# Reading a minibinder interface on glutaredoxin-C1, one replacement at a time

The binder covers the patch of *Arabidopsis thaliana* glutaredoxin-C1 around its CGYC active-site motif (C39 to C42), the site of the thiol-disulfide chemistry glutaredoxins are known for. That patch joins a loop (K36, T37, Y38), the start of a helix (G40, Y41, Q43, R44), Q71 on another helix, and a second loop (T81, T82, V83). It offers positive charge at K36 and R44, aromatic rings at Y38 and Y41, and exposed backbone.

Every structure and every binding effect described here is computed, not measured.

Target sequence: MGSMFSGNRMSKEEMEVVVNKAKEIVSAYPVVVFSKTYCGYCQRVKQLLTQLGATFKVLELDEMSDGGEIQSALSEWTGQTTVPNVFIKGNHIGGCDRVMETNKQGKLVPLLTEAGAIADNSSQL

Starting binder, 67 residues: QMTEEELAREMLEFFAEALREVADDDEALLDALEQMGVFLTELGKSEDAARRERMFEDFKRDWEERR

Predicted starting complex, target first:
């Protein structure tokens, strides 16, 4: 058989398995960025999170044998087909534009801090 | 399976058409050029012709989804 994603559509059962995998991944880390190495929008998000001092998990879907299946599952689950696809404390934030907008509104750092992705040296929030 | 030359030609044709679609919007044009530049940089790191072809097919799909 070819690769796991060989151009054939996943069965309903296969989709449910991959959706559950994606849910487990986003639950396992404070911040998850589904990404592709060649995506400039993904680089912008990763650069911002790095500048903010956040710890985040990156899955480079283009380097994963099941990356296409995961991307399809994210689309089925969240309605978002594109990368970057960002989750904070298991909650779907969105893509690059949404993350940048959340940051502009002053809401991103509080979300990252609440998720435990940014070190909090103060007991007063 | 494409040769390297066939892949390069298909990328050129795709990039040219994509850039024409945004040629009258300076911000969109610069953004497109940035995305293509990042893609080409990462493409150049791959030593595997089959992977380069898959990268381009993925790039095209992601591009079309953003429109």
């Amino acid at each position: 058989m070819g690769s796991m994603f060989s151009g054939n559509r996943m069965s309903k059962e296969e989709m449910e398995v991959v959706v559950n995998k994606a849910k487990e991944i986003v639950s396992a880390y404070p911040v998850v960025v589904f990404s592709k190495t060649y995506c400039g929008y993904c680089q912008r998000v990763k650069q911002l999170l790095t500048q903010l001092g956040a710890t985040f998990k990156v899955l480079e879907l283009d380097e994963m044998s099941d990356g296409g299946e995961i991307q399809s599952a994210l689309s089925e689950w969240t309605g978002q087909t594109t990368v970057p696809n960002v989750f904070i404390k298991g909650n779907h934030i969105g893509g690059c534009d949404r993350v940048m907008e959340t940051n502009k509104q002053g809401k991103l750092v509080p979300l990252l801090t609440e998720a435990g992705a940014i070190a909090d040296n103060s007991s007063q929030l | 399976q494409m040769t390297e030359e066939e892949l390069a030609r298909e990328m050129l044709e795709f990039f040219a058409e994509a850039l024409r679609e945004v040629a009258d919007d300076d911000e969109a044009l610069l953004d497109a050029l940035e995305q293509m530049g990042v893609f080409l940089t990462e493409l150049g790191k791959s030593e595997d012709a089959a992977r380069r072809e898959r990268m381009f097919e993925d790039f095209k799909r992601d591009w079309e989804e953003r429109r």

In the starting model, two binder helices do the work. On helix 2, D31 and E34 pair with the target's R44, Q35 sits over G40 and Y41, and V38, F39 and E42 line up along Y38 and its neighbors. On helix 3, F59 lies against Y38, D62 pairs with K36, and R66 reaches the backbone of V83. This design is the first current lead.

## 1. Q35M

This variant replaces the binder's Q35, on helix 2, with methionine. It scores level with the current lead, which stays as it was. Q35 hydrogen-bonds through its side chain to the backbone of the target's G40 and Y41 and also packs against both. M35 keeps the packing and gives up the hydrogen bonds. Greasy contact probably makes up for the lost polar ones.

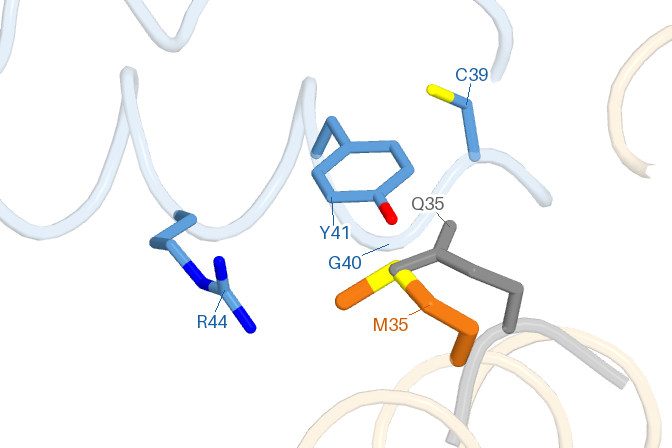
Close-up of Q35M, with the old side chain in gray, the new one in orange and target residues C39, G40, Y41 and R44 in blue. Here and below, any dashes link polar atoms that lie close in one sampled model; the text goes by what most predictions agree on, which may be fewer bonds.

## 2. V38A, F39L and D58S

Three replacements go in together, two on helix 2 and one on helix 3. The variant is far inferior by the score, so none is kept. In the lead, V38 packs against the target's Y38, G40 and Q43, F39 lies on Y38, and D58 only grazes K36 and Y38. The model finds no trustworthy placement for the variant, so its new contacts can't be read. A likely contributor is that V38A and F39L both trim greasy surface, but the trio can't be separated.

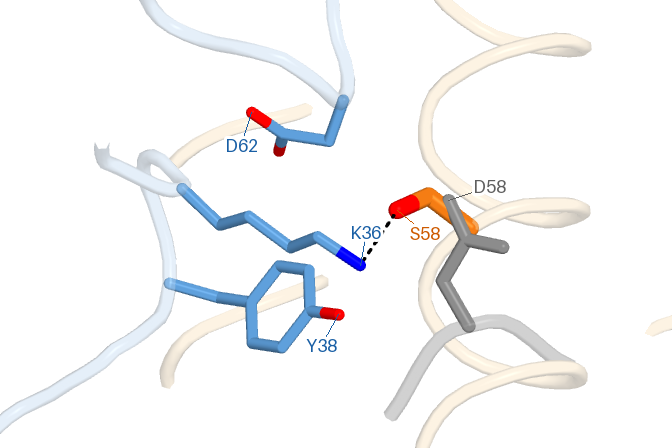
Close-up of D58S, with target residues K36, Y38 and D62.

## 3. D31V, V38T and R66M

Here two helix 2 positions and one on helix 3 change at once. The combination is computed to be strongly unfavorable, and the current lead stands. D31 hydrogen-bonds to the target's Y41 and forms a salt bridge with R44, V38 packs beside G40, and R66 bonds to the backbone of V83 while resting on Y41 and T82. No reliable pose emerges for the variant. Valine at 31 can supply neither charge nor a side-chain hydrogen bond, which may be part of the problem, though nothing here isolates it.

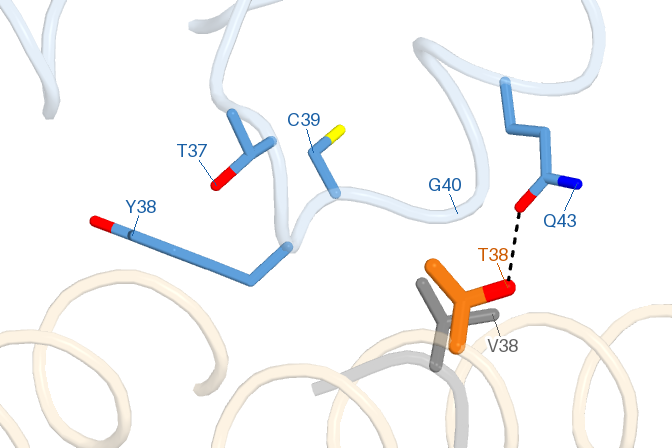
Close-up of V38T, with target residues T37, Y38, C39, G40 and Q43.

## 4. D31N, Q35M and S46V

This variant brings back Q35M alongside D31N on helix 2 and S46V in a binder loop. It is superior by the score, and all three replacements carry forward. N31 gives up the salt bridge but hydrogen-bonds to both Y41 and R44 of the target and still packs on Y41. M35 rests on G40 and Y41, while position 46 has no steady target contact before or after. Asparagine is probably suitable because it stays small and polar. Since Q35M alone scored level, the gain seems to need D31N, S46V or the combination, and the contacts can't say which.

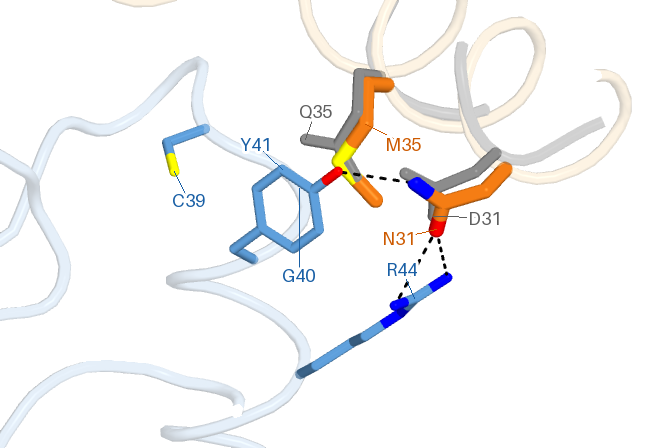
Close-up of Q35M and D31N, with target residues C39, G40, Y41 and R44.

## 5. E42W

A single replacement puts tryptophan at position 42 of helix 2. By the score it is inferior to the current lead, so E42 stays. E42 packs on the target's Y38. W42 keeps that contact, adds packing on T37 and hydrogen-bonds to T37's backbone, while the binder's R51 picks up a salt bridge with the target's E63. The contacts look richer, so they don't explain the lower score.

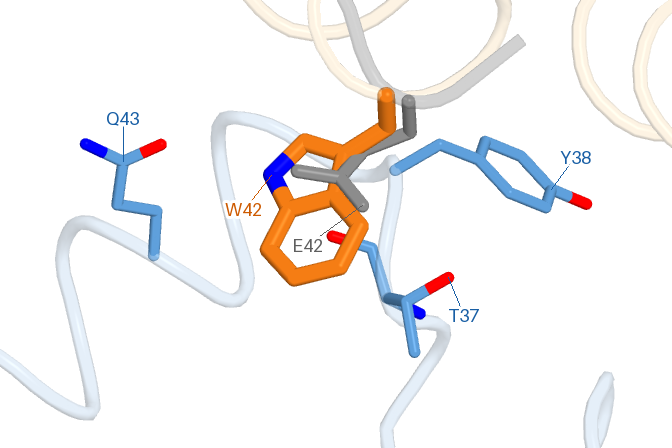
Close-up of E42W, with target residues T37, Y38 and Q43.

## 6. D62A

Alanine takes the place of the binder's D62, on helix 3. The change is computed to be strongly unfavorable and isn't kept. In the lead, D62 makes a salt bridge with the target's K36 and a hydrogen bond to Y38. The model no longer places the variant with confidence. Alanine has no charge to offer K36, which is the likeliest reason.

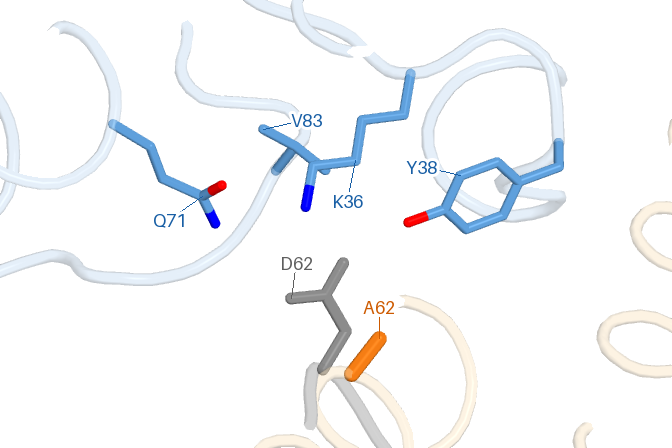
Close-up of D62A, laid onto the earlier design's pose, with target residues K36, Y38, Q71 and V83.

## 7. M11L, L29D and N31A

One helix 1 position and two on helix 2 change together. The variant falls far below the current lead by the score, and the lead is unchanged. Neither M11 nor L29 has a steady target contact, whereas N31 hydrogen-bonds to the target's Y41 and R44 and packs on Y41. No dependable pose is available for comparison. Alanine can't replace asparagine's side-chain hydrogen bonds, a plausible part of the loss, but the other two replacements may matter as well.

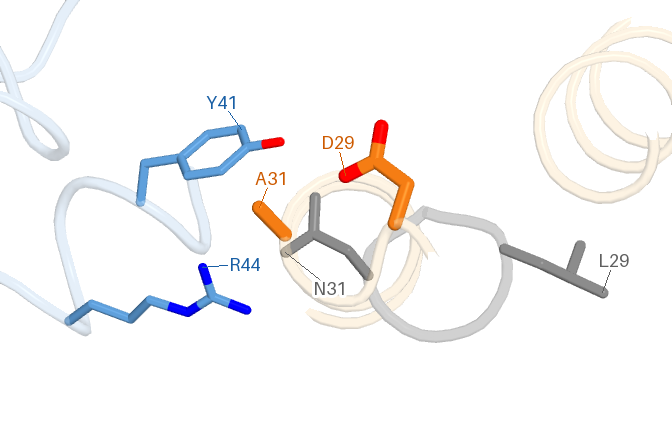
Close-up of N31A and L29D, laid onto the earlier design's pose, with target residues Y41 and R44.

## 8. D62G

Position 62 is tested again, this time with glycine. The variant is far inferior by the score, and D62 remains. The contacts at stake are again the salt bridge with the target's K36 and the hydrogen bond to Y38, and again the model settles on no convincing arrangement. Like alanine, glycine brings no acid to meet the lysine, so the same inference covers both.

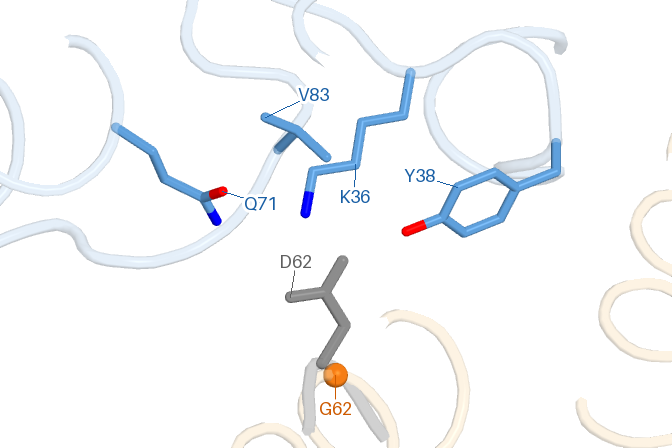
Close-up of D62G, laid onto the earlier design's pose, with target residues K36, Y38, Q71 and V83.

## 9. M55F, D58V and R66Q

All three replacements sit on helix 3. Together they are computed to be strongly unfavorable, and none carries forward. M55 merely brushes the target's Y38. D58 does more in this lead than in the starting design, with a salt bridge to K36 plus a hydrogen bond to and packing on Y38. R66 holds the backbone of V83 and packs on Y41 and T82. The variant has no pose worth interpreting. Losing D58's negative charge beside K36 is a reasonable suspect, not an isolated cause.

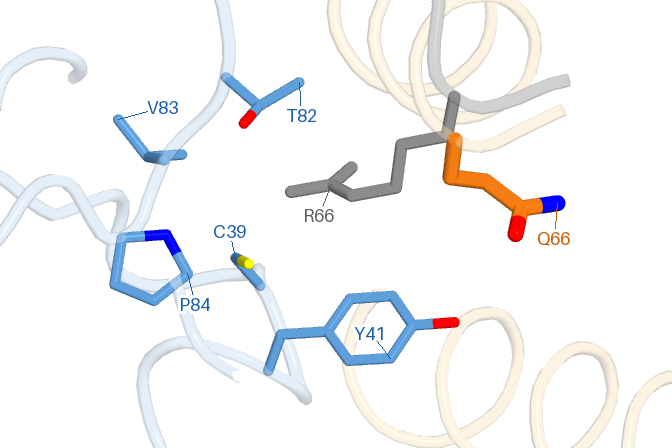
Close-up of R66Q, laid onto the earlier design's pose, with target residues C39, Y41, T82, V83 and P84.

## 10. E34Q, V38L and R51E

This variant alters charge at two positions and side-chain shape at a third. It is far inferior by the score, leaving the current lead in place. E34 forms a salt bridge with the target's R44, V38 packs on G40 and Q43, and R51 lies loosely near the target's acidic D62 and E63. The replacement contacts can't be judged, because the predicted pose is unreliable. Both charge changes run against their surroundings: Q34 is neutral near R44, and E51 is negative near two acids. That may contribute, but V38L is also in the mix.

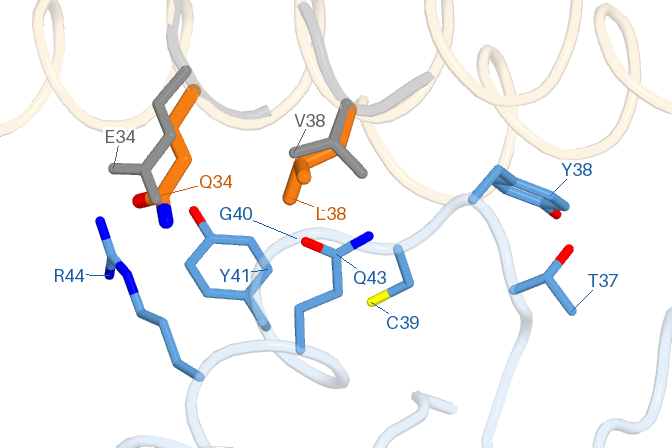
Close-up of V38L and E34Q, laid onto the earlier design's pose, with target residues T37, Y38, C39, G40, Y41, Q43 and R44.

## 11. M35Y, V38K and R66I

Two neighboring helix 2 contacts and the helix 3 arginine are replaced. The set is computed to be strongly unfavorable, so the lead keeps M35, V38 and R66. These pack on the target's G40 and Y41, on G40 and Q43, and on Y41 and T82 respectively, with R66 also bonded to V83's backbone. The model offers no firm pose for the variant. Lysine puts a charge where valine makes greasy contact, one possible reason among three changes.

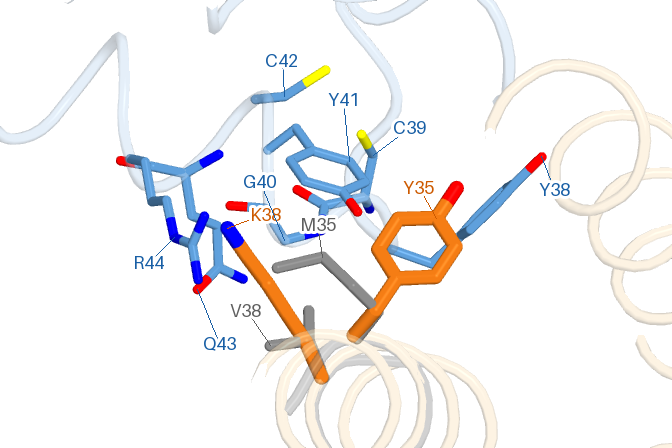
Close-up of V38K and M35Y, laid onto the earlier design's pose, with target residues Y38, C39, G40, Y41, C42, Q43 and R44.

## 12. R51Q, F59M and R66Y

Helix 3 takes three more replacements. By the score the variant is far inferior, and nothing is carried forward. R51 is only a loose neighbor of the target's D62 and E63, F59 packs on Y38, and R66 makes its usual contacts with Y41, T82 and the backbone of V83. With the variant's placement uncertain, no new contacts can be claimed. F59M removes an aromatic ring that faces the ring of Y38, which may hurt, though its share is unknown.

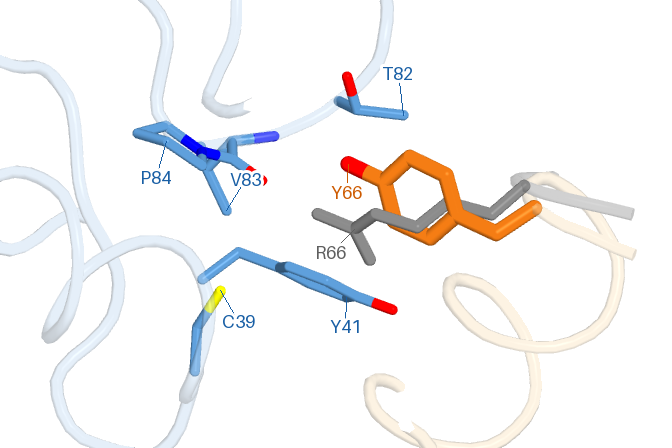
Close-up of R66Y, laid onto the earlier design's pose, with target residues C39, Y41, T82, V83 and P84.

## 13. D62E

The acid at position 62 is replaced by the longer acid, glutamate. The variant is superior by the score, and E62 joins the current lead. D62 has its salt bridge with the target's K36 and a hydrogen bond to Y38. E62 keeps the salt bridge, packs on K36, and hydrogen-bonds to Q71 and the backbone of V83, although the Y38 bond goes. The binder's E65 also gains a hydrogen bond to T81. The likely reason is that glutamate keeps the charge and adds reach.

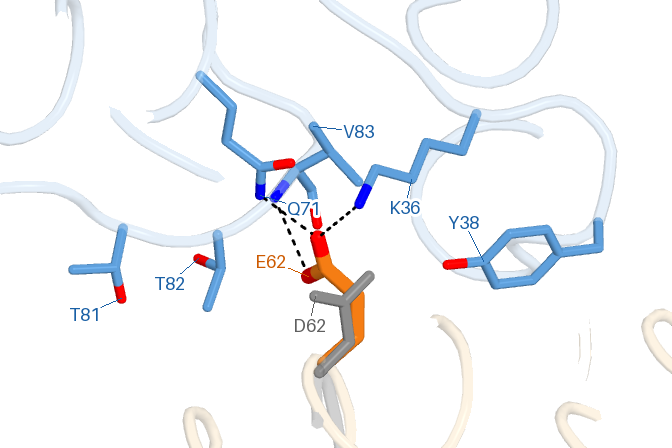
Close-up of D62E, with target residues K36, Y38, Q71, T81, T82 and V83.

## 14. R66M

Methionine now replaces R66 on its own. It is inferior by the score, and R66 stays. The arginine packs on the target's Y41 and hydrogen-bonds to V83's backbone. M66 packs on Y41 and T82 but loses that bond, and E65 loses its hydrogen bond to T81. Methionine's greasy side chain probably can't repay the missing polar contact.

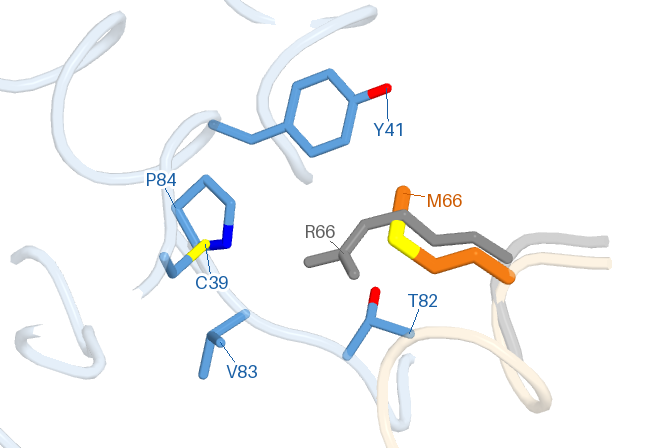
Close-up of R66M, with target residues C39, Y41, T82, V83 and P84.

## 15. V38I, E42W and E65A

E42W returns, joined by V38I on helix 2 and E65A on helix 3. This combination is superior by the score, and all three replacements enter the current lead. I38 packs on the target's G40 and Q43 just as V38 does. W42 packs on T37 and Y38 and hydrogen-bonds to T37's backbone, while A65 trades E65's hydrogen bond to T81 for light touches on T81 and T82. Extra greasy surface at 38 and 42 may help. Still, E42W alone was inferior in an earlier lead, so the gain belongs to the set in this background.

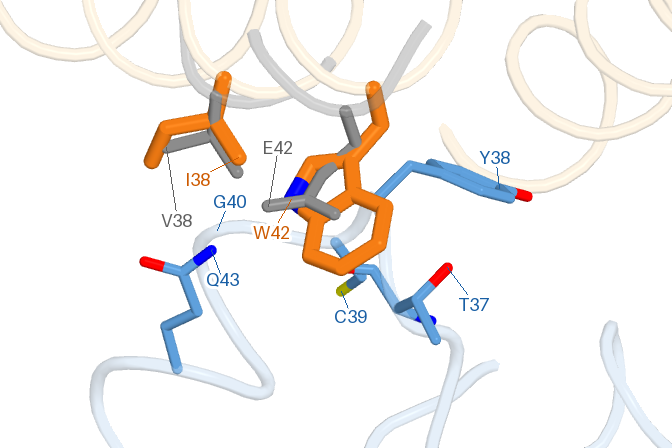
Close-up of V38I and E42W, with target residues T37, Y38, C39, G40 and Q43.

## 16. N31Y

Tyrosine replaces N31 on helix 2, with nothing else altered. The change is computed to be strongly unfavorable, and N31 is retained. N31 hydrogen-bonds to the target's Y41 and R44, and the model can't place the variant well enough to show what Y31 does instead. Tyrosine is far bulkier than asparagine, so crowding is the natural inference.

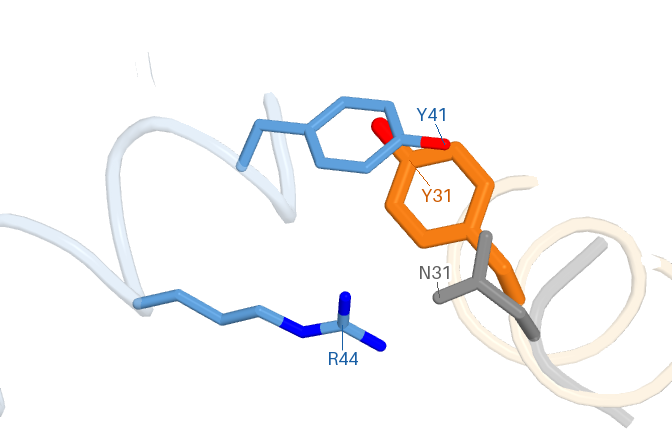
Close-up of N31Y, laid onto the earlier design's pose, with target residues Y41 and R44.

## 17. M35H, W42M and E62D

This variant changes two helix 2 contacts and shortens the acid at 62. It is far inferior by the score, so the lead doesn't move. M35 packs on the target's G40, Y41 and R44, W42 engages T37 and Y38, and E62 reaches K36, Q71, T82 and V83. No secure pose replaces them. Aspartate's shorter reach may cost something, but D62 served in earlier leads, so it hardly accounts for so large a drop by itself.

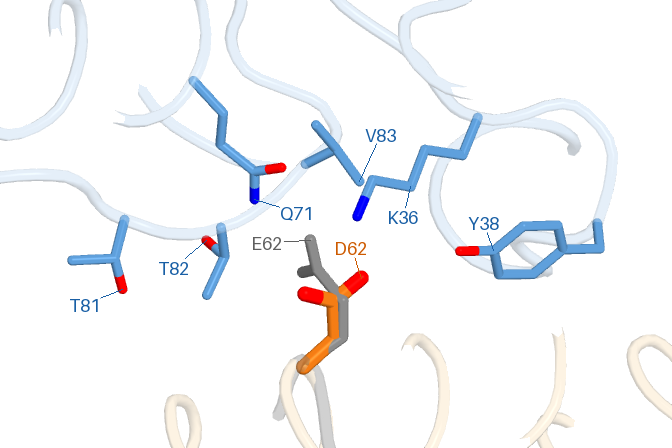
Close-up of E62D, with target residues K36, Y38, Q71, T81, T82 and V83.

## 18. F39Y, E62D and A65R

E62D appears again, now with F39Y on helix 2 and A65R on helix 3. The trio is computed to be strongly unfavorable, and the current lead is kept. F39 packs on the target's Y38, E62 holds its network around K36 and V83, and A65 touches T81 and T82 only lightly. The variant's own contacts remain unresolved. Arginine is much larger than alanine and may not fit at 65, but the three effects can't be separated.

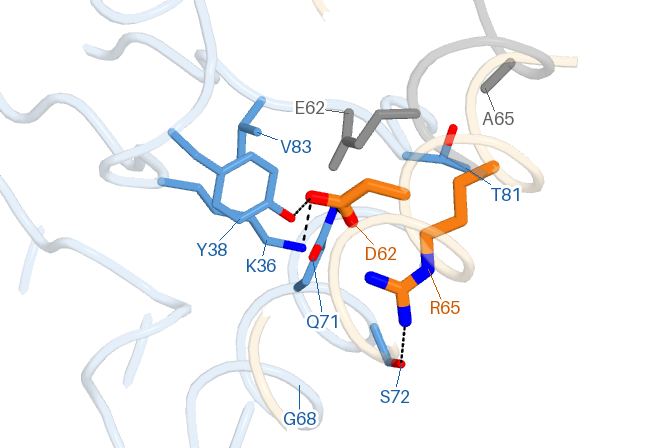
Close-up of E62D and A65R, with target residues K36, Y38, G68, Q71, S72, T81 and V83.

## The final design

The best design overall is the lead from variant 15. It carries D31N, Q35M, V38I, E42W, S46V, D62E and E65A, is far superior to the starting design by the score, and has a confidently predicted interface.

Final binder: QMTEEELAREMLEFFAEALREVADDDEALLNALEMMGIFLTWLGKVEDAARRERMFEDFKREWEARR

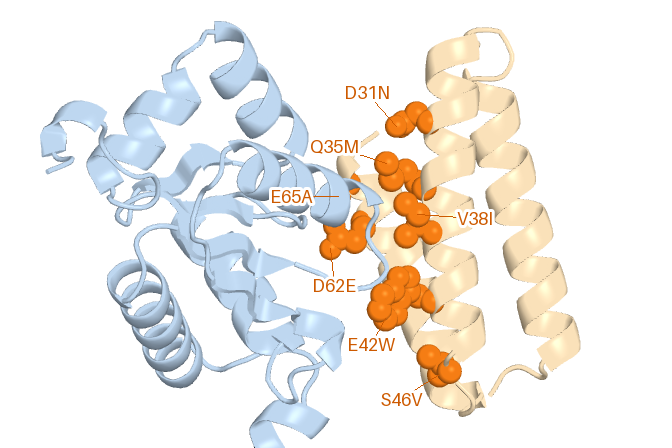
The whole final complex, with the target in pale blue, the binder in pale orange and the side chains that differ from the start as orange spheres.

## What this target wants from a binder

The predictions favor acids facing the target's positive charges. Position 62 is the clearest case: glutamate beats aspartate, and alanine and glycine, each tested alone, fare far worse. E34 opposite R44 and D58 opposite K36 fit the same pattern, but their replacements were tested only in groups.

Position 31 favors a small polar side chain. Asparagine serves well near Y41 and R44, tyrosine alone is strongly unfavorable, and alanine and valine appear only in poor combinations. Position 66 favors arginine, which pairs packing on Y41 with a hydrogen bond to V83's backbone. Methionine alone is inferior there, and glutamine, isoleucine and tyrosine fail only in company.

Around G40 and Y38, greasy side chains suit the surface. Methionine at 35 matches glutamine, isoleucine or valine works at 38, and phenylalanine at 39 and 59 rests on Y38. Tryptophan at 42 depends on its background, and alanine at 65 is supported only as part of a set.

The things to avoid are removing the acid at 62, putting bulk at 31 and giving up the arginine at 66. More contacts don't guarantee a better score, as E42W shows on its own.